# Substitutions in an antibody Fv designed against the advillin headpiece

The target was the headpiece (HP) domain of rat advillin.

Target sequence: ESGPKYYPVEVLLKSQDQELPEDVDPTKKENYLSERDFVSVFGITRGQFVSLPGWKQLQLKKEAGLF

Starting Fv, with heavy (HC) and light (LC) chains each numbered sequentially: VH: QVQLVQSGAEVKKPGASVKVSCKASGYTGTFYLLNWMRQAPGQGLEWMGWINVFVGTPKYADKFQGRVTFTLDTSISTAYMELSRLRSDDTAVYYCARRPPGYHRIDVYWGQGTLVTVSS VL: DVVMTQSPLSLPVTLGQPASISCRSSQSLEYFFGIYLLHWYLQKPGQSPQLLIYKGSNRASGVPDRFSGSGSGTDFTLKISRVEAEDVGVYYCMQSLDLPLTFGQGTKLEIK

Co-folded model of the target and the binder:
Amino acid sequence: ESGPKYYPVEVLLKSQDQELPEDVDPTKKENYLSERDFVSVFGITRGQFVSLPGWKQLQLKKEAGLF
Amino acid sequence: QVQLVQSGAEVKKPGASVKVSCKASGYTGTFYLLNWMRQAPGQGLEWMGWINVFVGTPKYADKFQGRVTFTLDTSISTAYMELSRLRSDDTAVYYCARRPPGYHRIDVYWGQGTLVTVSS
Amino acid sequence: DVVMTQSPLSLPVTLGQPASISCRSSQSLEYFFGIYLLHWYLQKPGQSPQLLIYKGSNRASGVPDRFSGSGSGTDFTLKISRVEAEDVGVYYCMQSLDLPLTFGQGTKLEIK
């Protein structure tokens, strides 16, 4: 099983019209954060994030510039 | 634009606890990570941890784990830091600080500081 | 923890003269090509810290252009091209690459 592919936050903040990598799903940018970067961006672990209701997940992504 | 207003200075005896408040005002966005720092007299700054104010989940620096608790009262836009089992070397100015949304890893808005004096 | 070491710790400067403050980290602060998570704060007497420079070289809003930051890897410098009376205070570097967030010891700038 291959591990997840990660990108730096600065890369993920780019729009599709900019230099966003073509293999990044722009609706799921948070999936490309390392665990260190995930905690740095959201202040919670990935496990804690995925347990939130969908609307909280979306709001956190929006406020981080990752949706 | 955003102001963080902290509670006033406190004098405590060793072994007591202190609870410092940090109220956000003029705030219309979601600055969801609130950091707590402290600064002992004549010394540098020390990070104590943060709380995600949208979720209420804290993260504590290892040095303070077990003695510090971060809490929120979202109805009044106020965060709290409580430090227990105070010692004289906990004498410091305590600061809250928040970053703007989208401004990765940089705290821009700071409270005015709260002096906590622990004297035997 | 990432150790941040500043020099000098005390910096008396004549008005109008340049000043330079060094910050060295115990590990590289490079996050991504040319992006360093190293920041500079000024704490004026009796005030809370205020951001001067972020990500090594970017001036925060409202900061005069006589302040500049440079450096890479583990070695960073804050420069003031012409010191003014309002620049008095303690300067801190801070890294945000790893937790815990850590600060340098501070450099106290005074007018001599």

Every structure and outcome here reflects a computational prediction of the interface, and none was measured in a lab.

## Trial 1

HC Asn52Tyr replaced a residue that hydrogen-bonded to the backbone of target Phe42. It was computed to be strongly unfavorable relative to the start. The complex could no longer be placed reliably, probably because a bulky ring could not reproduce the short amide's approach to the backbone.

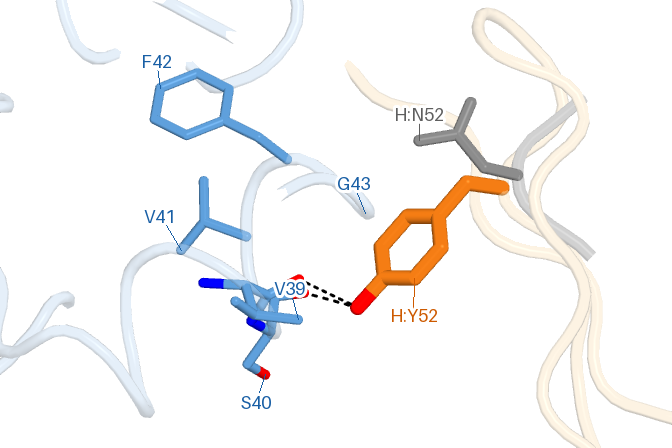
HC Asn52Tyr beside target Val39 to Gly43, with the old side chain gray, the new one orange and target residues blue. The close-ups each come from a single predicted structure, whose polar contacts are dashed; the text follows the consensus of the predictions, so the two can differ.

## Trial 2

HC His104Arg changed a residue resting against target Val9. The variant underperformed the start in silico. The arginine found no stable partner, and although HC Tyr103 engaged target Val9 and Glu10, the salt bridge from LC Asp98 to target Arg36 disappeared. A flexible cation may suit that nonpolar spot less than a ring.

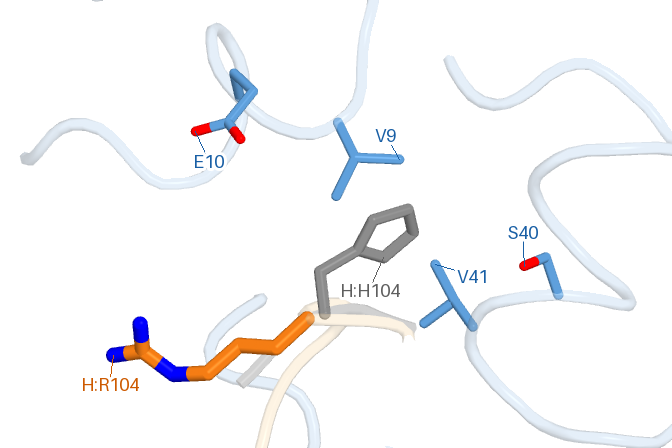
HC His104Arg with target Val9, Glu10, Ser40 and Val41.

## Trial 3

HC Arg105Tyr replaced an arginine that paired with target Asp37, hydrogen-bonded to Ser40 and sat near the like-charged Arg36. The computed result was about even, so the start remained the running best. Tyrosine hydrogen-bonded to target Asp37 and leaned on Ser40. Relief from repulsion may have offset the lost ion pair.

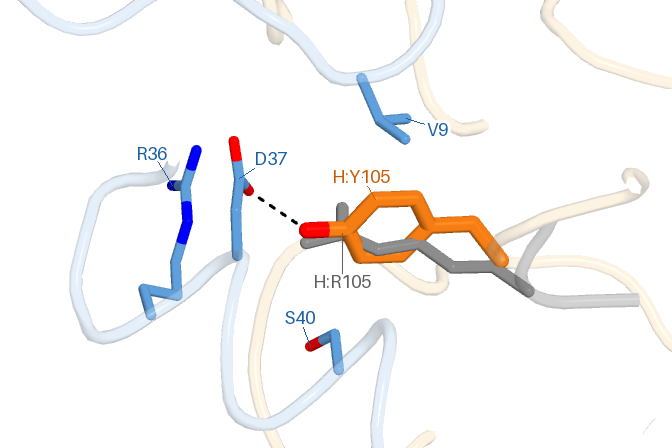
HC Arg105Tyr with target Val9, Arg36, Asp37 and Ser40.

## Trial 4

HC Pro101Val + LC Phe32Tyr changed a proline that grazed target Glu63 and a ring lying against target Pro8 and Val11. The pair outperformed the start in silico and became the running best.

The valine contacted target Phe42, Glu63 and Ala64, while the tyrosine added target Glu10. HC Gly102 gained a backbone-to-backbone hydrogen bond with target Val41, and HC Tyr32 switched its hydrogen bond from target Val41 to Gln59. Removing proline may have let the loop settle closer, though neither substitution was tested alone.

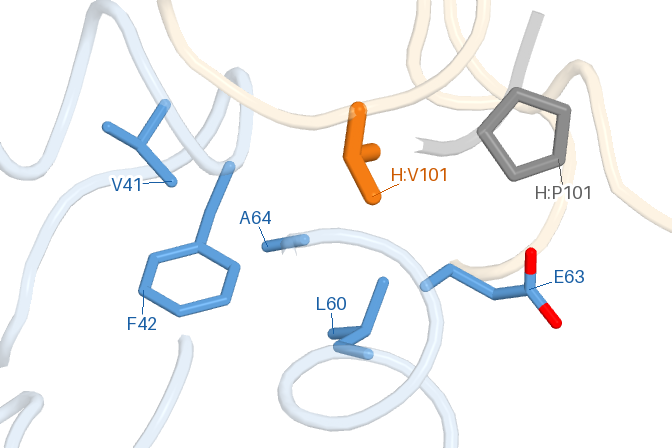
HC Pro101Val with target Val41, Phe42, Leu60, Glu63 and Ala64.

## Trial 5

HC Tyr32Lys + LC Lys55Glu replaced a tyrosine touching target Gln59, Leu60 and Glu63, and a lysine paired with target Glu10. This underperformed the running best in silico by a wide margin, and no dependable binding mode emerged. Lost aromatic packing or repulsion between glutamates could have been responsible.

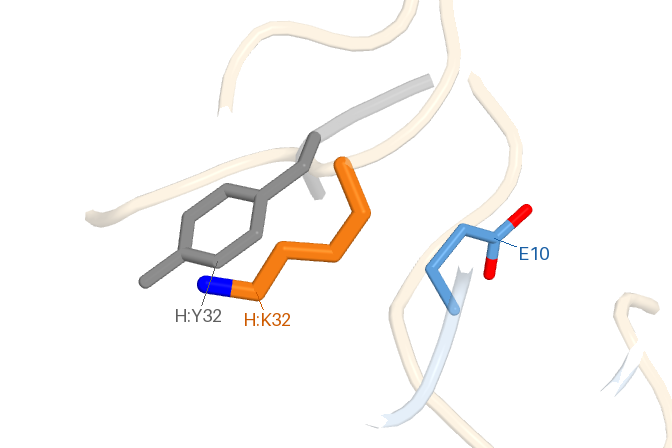
HC Tyr32Lys with target Glu10.

## Trial 6

HC Val101Leu lengthened a side chain contacting target Phe42, Glu63 and Ala64. It was computed to be favorable and was carried forward. Leucine kept those partners and also reached target Leu60, suggesting that it filled this largely nonpolar patch more fully.

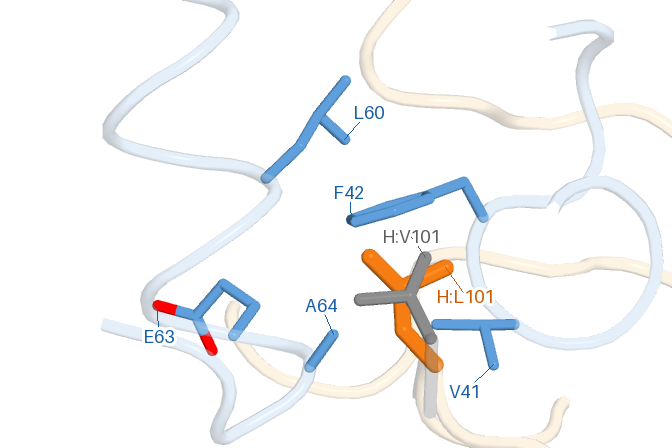
HC Val101Leu with target Phe42, Leu60, Glu63 and Ala64.

## Trial 7

In HC Arg99Ser + LC Glu30Leu + LC Leu101Tyr, only the arginine had held a stable contact, a hydrogen bond to the backbone of target Ser40. The set was computed to be strongly unfavorable, and the Fv's placement became uncertain. Serine was probably too short for that bond, but the LC substitutions may also have contributed.

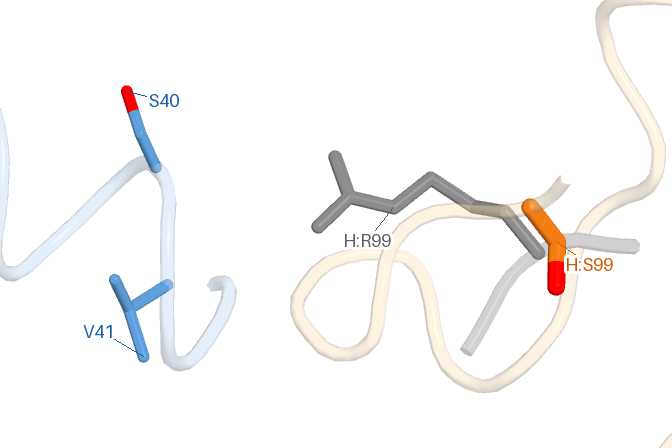
HC Arg99Ser with target Ser40 and Val41.

## Trial 8

HC Lys59Phe + HC Leu101Phe + LC Leu99Tyr introduced aromatic rings. HC Lys59 had contacted target Val39, which LC Leu99 only brushed, and HC Leu101 had occupied the patch around target Phe42.

The variant underperformed severely in silico. It docked differently, with HC Phe101 against target Val9, Asp37, Ser40 and Val41, LC Tyr99 against target Gln59 and Glu63, and HC Phe59 unengaged. The combined bulk may not have fitted the original arrangement.

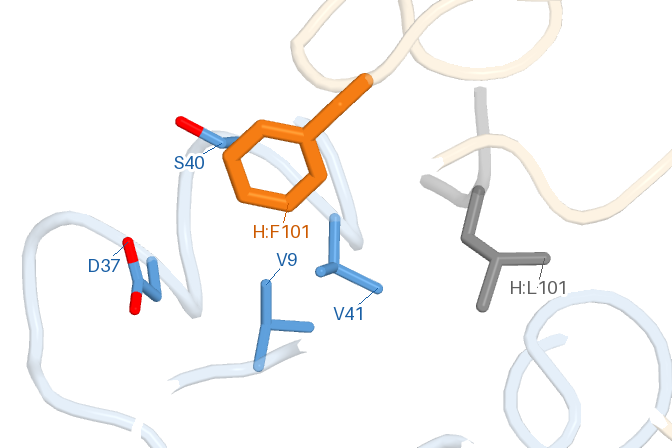
HC Leu101Phe with target Val9, Asp37, Ser40 and Val41.

## Trial 9

HC Phe31Tyr + HC Leu101Val altered a ring with no stable partner and the leucine on target Phe42, Leu60, Glu63 and Ala64. The pair roughly matched the running best in silico and was not kept. HC Tyr31 stayed unengaged and the valine lost target Leu60. Gains elsewhere, including HC Leu33 against target Phe42, may have compensated.

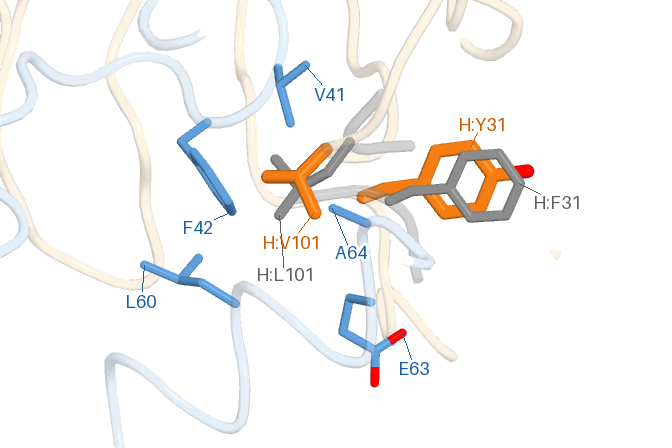
HC Leu101Val and HC Phe31Tyr with target Phe42, Leu60, Glu63 and Ala64.

## Trial 10

HC Thr57Tyr + HC Leu101Trp + LC Ile35Tyr enlarged residues touching the target at Ile44, the Phe42 patch and Glu10, respectively. The set was computed to be about neutral and was left behind.

HC Tyr57 additionally reached target Gln48 and Leu52, and LC Tyr35 stayed on target Glu10. The tryptophan met target Leu13 and hydrogen-bonded to the backbone of Glu63 and Ala64. These gains may have been cancelled by HC Gly102 losing its bond to target Val41.

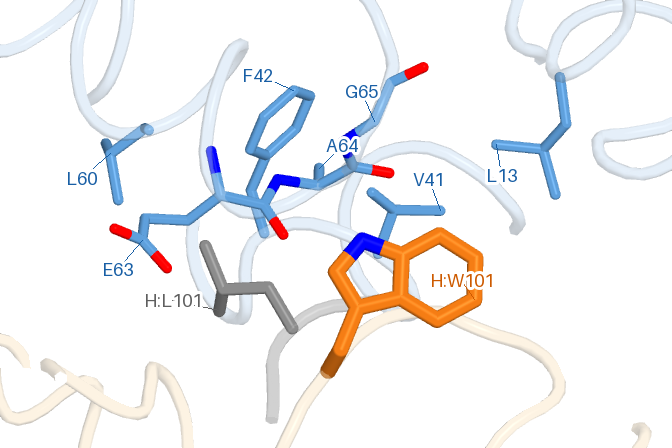
HC Leu101Trp with target Leu13, Phe42, Leu60, Glu63 and Ala64.

## Trial 11

LC Asp98Glu extended the acid paired with target Arg36. It made little difference in silico, and the running best stood. The salt bridge persisted, suggesting that either length could present the charge.

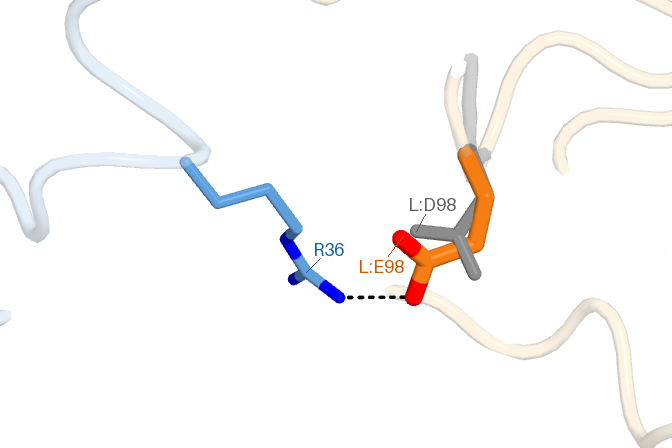
LC Asp98Glu with target Arg36.

## Trial 12

HC Thr57Ile + HC Leu101Val + LC Asp98Glu changed residues meeting the target at Ile44, the Phe42 patch and Arg36. The combination outperformed the running best in silico and replaced it.

Isoleucine touched target Ile44 and Gln48, valine retained only target Glu63 and Ala64, and glutamate kept the salt bridge. Because the other substitutions had appeared in neutral variants, nonpolar packing by HC Ile57 was a plausible contributor, but it was never isolated.

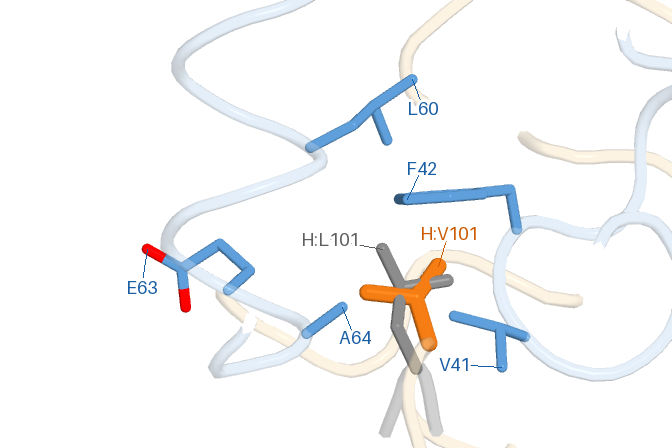
HC Leu101Val with target Phe42, Leu60, Glu63 and Ala64.

## Trial 13

HC Phe31Tyr, now alone, added a hydroxyl to a ring without a lasting target contact. It was computed to be strongly unfavorable. The Fv adopted another orientation, with the tyrosine against target Glu10 and Leu13. The contacts did not explain why a substitution tolerated in trial 9 did this.

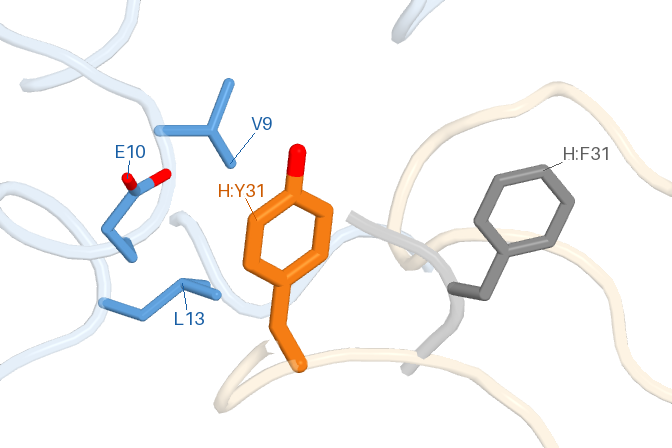
HC Phe31Tyr with target Val9, Glu10 and Leu13.

## Trial 14

HC Leu33His replaced a leucine lying over target Gly43. The variant underperformed markedly in silico. Histidine touched target Phe42 and Gly43 and hydrogen-bonded to the Ser40 backbone, but HC Arg99 and HC Gly102 lost their bonds to the target backbone. The polar ring may have displaced more useful interactions.

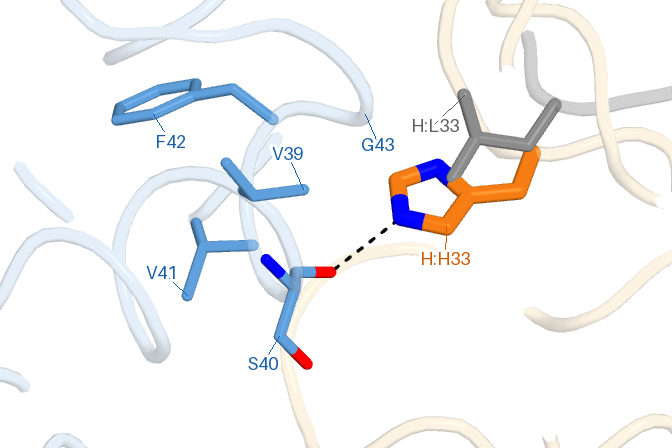
HC Leu33His beside target Val39 to Gly43.

## Trial 15

HC Phe31Tyr + LC Gly56Ala changed residues that did not consistently touch the target. The pair was computed to be roughly neutral and was not adopted. Neither new residue engaged, although HC Arg105 regained its salt bridge to target Asp37. The contrast with trial 13 had no clear structural explanation.

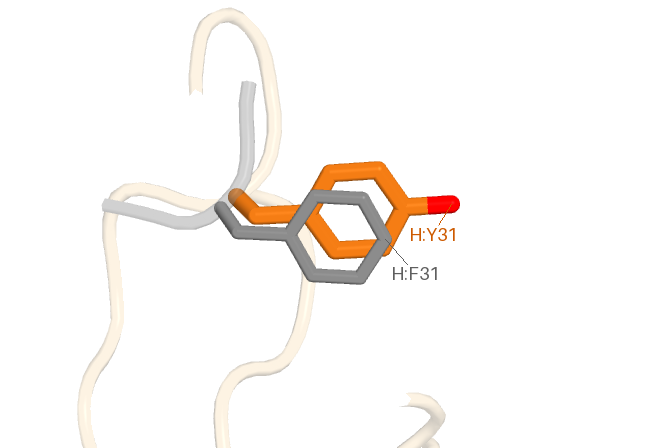
HC Phe31Tyr, with no target residue near enough to draw.

## Trial 16

HC Phe54His + HC Val101Met + HC Gly102Ile replaced a ring on target Trp55, Lys56, Gln59 and Leu60, a valine on target Glu63 and Ala64, and the glycine bonded to target Val41. The set was computed to be unfavorable.

Histidine hydrogen-bonded to target Gln59 but lost Trp55, methionine lay against target Phe42 and Leu60, and isoleucine only skimmed target Glu63. The missing backbone bond and reduced ring packing were both plausible causes.

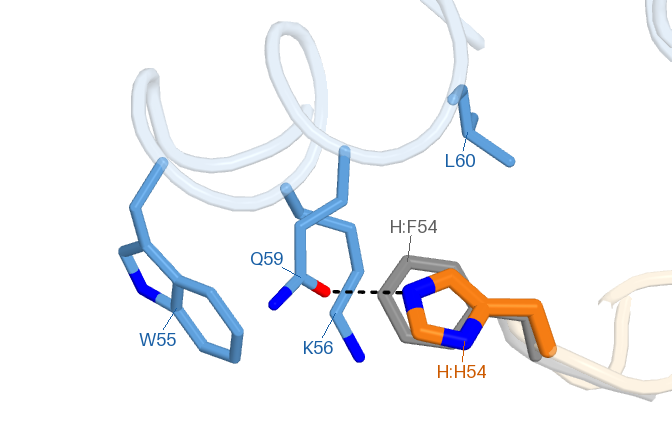
HC Phe54His with target Trp55, Lys56, Gln59 and Leu60.

## The overall best design

The trial 12 variant, carrying HC Thr57Ile + HC Pro101Val + LC Phe32Tyr + LC Asp98Glu, ranked highest. It far outperformed the start in silico and had a confidently predicted interface.

Final sequence: VH: QVQLVQSGAEVKKPGASVKVSCKASGYTGTFYLLNWMRQAPGQGLEWMGWINVFVGIPKYADKFQGRVTFTLDTSISTAYMELSRLRSDDTAVYYCARRPVGYHRIDVYWGQGTLVTVSS VL: DVVMTQSPLSLPVTLGQPASISCRSSQSLEYYFGIYLLHWYLQKPGQSPQLLIYKGSNRASGVPDRFSGSGSGTDFTLKISRVEAEDVGVYYCMQSLELPLTFGQGTKLEIK

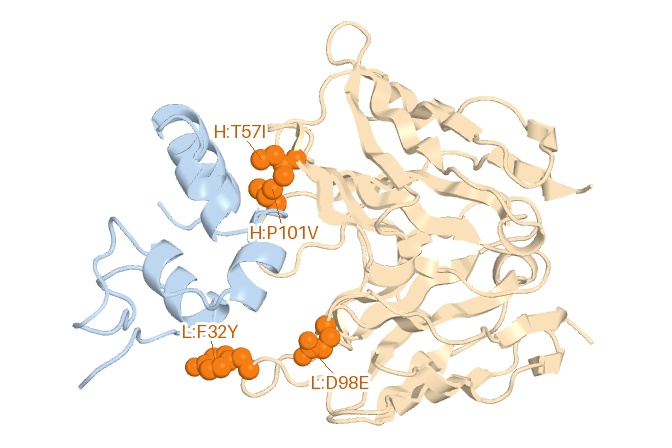
The final complex, with the target pale blue, the binder pale orange and side chains that differ from the start as orange spheres.

## What this target wants from a binder

The predictions favored hydrogen bonds to the target backbone from Ser40 to Gly43, supplied by HC Arg99, Gly102, Asn52 and Trp50, with nonpolar HC Leu33 alongside. Aromatics flanked this center: HC Tyr32 and Phe54 on the helix around target Leu60, and HC Tyr103, LC Tyr31 and LC Tyr32 around target Pro8 to Val11.

The leading variants had valine or leucine at HC 101 and either acid at LC 98, facing target Arg36. The best also placed isoleucine at HC 57, against target Ile44 and Gln48.

The predictions argued against tyrosine at HC 52, histidine at HC 33 and arginine at HC 104, while tyrosine at HC 31 was erratic. Combinations that removed HC Tyr32, Arg99 or Gly102 also fared poorly. Overall, the predictions favored modest packing changes that preserved the central backbone bonds over larger side chains that added contacts at their expense.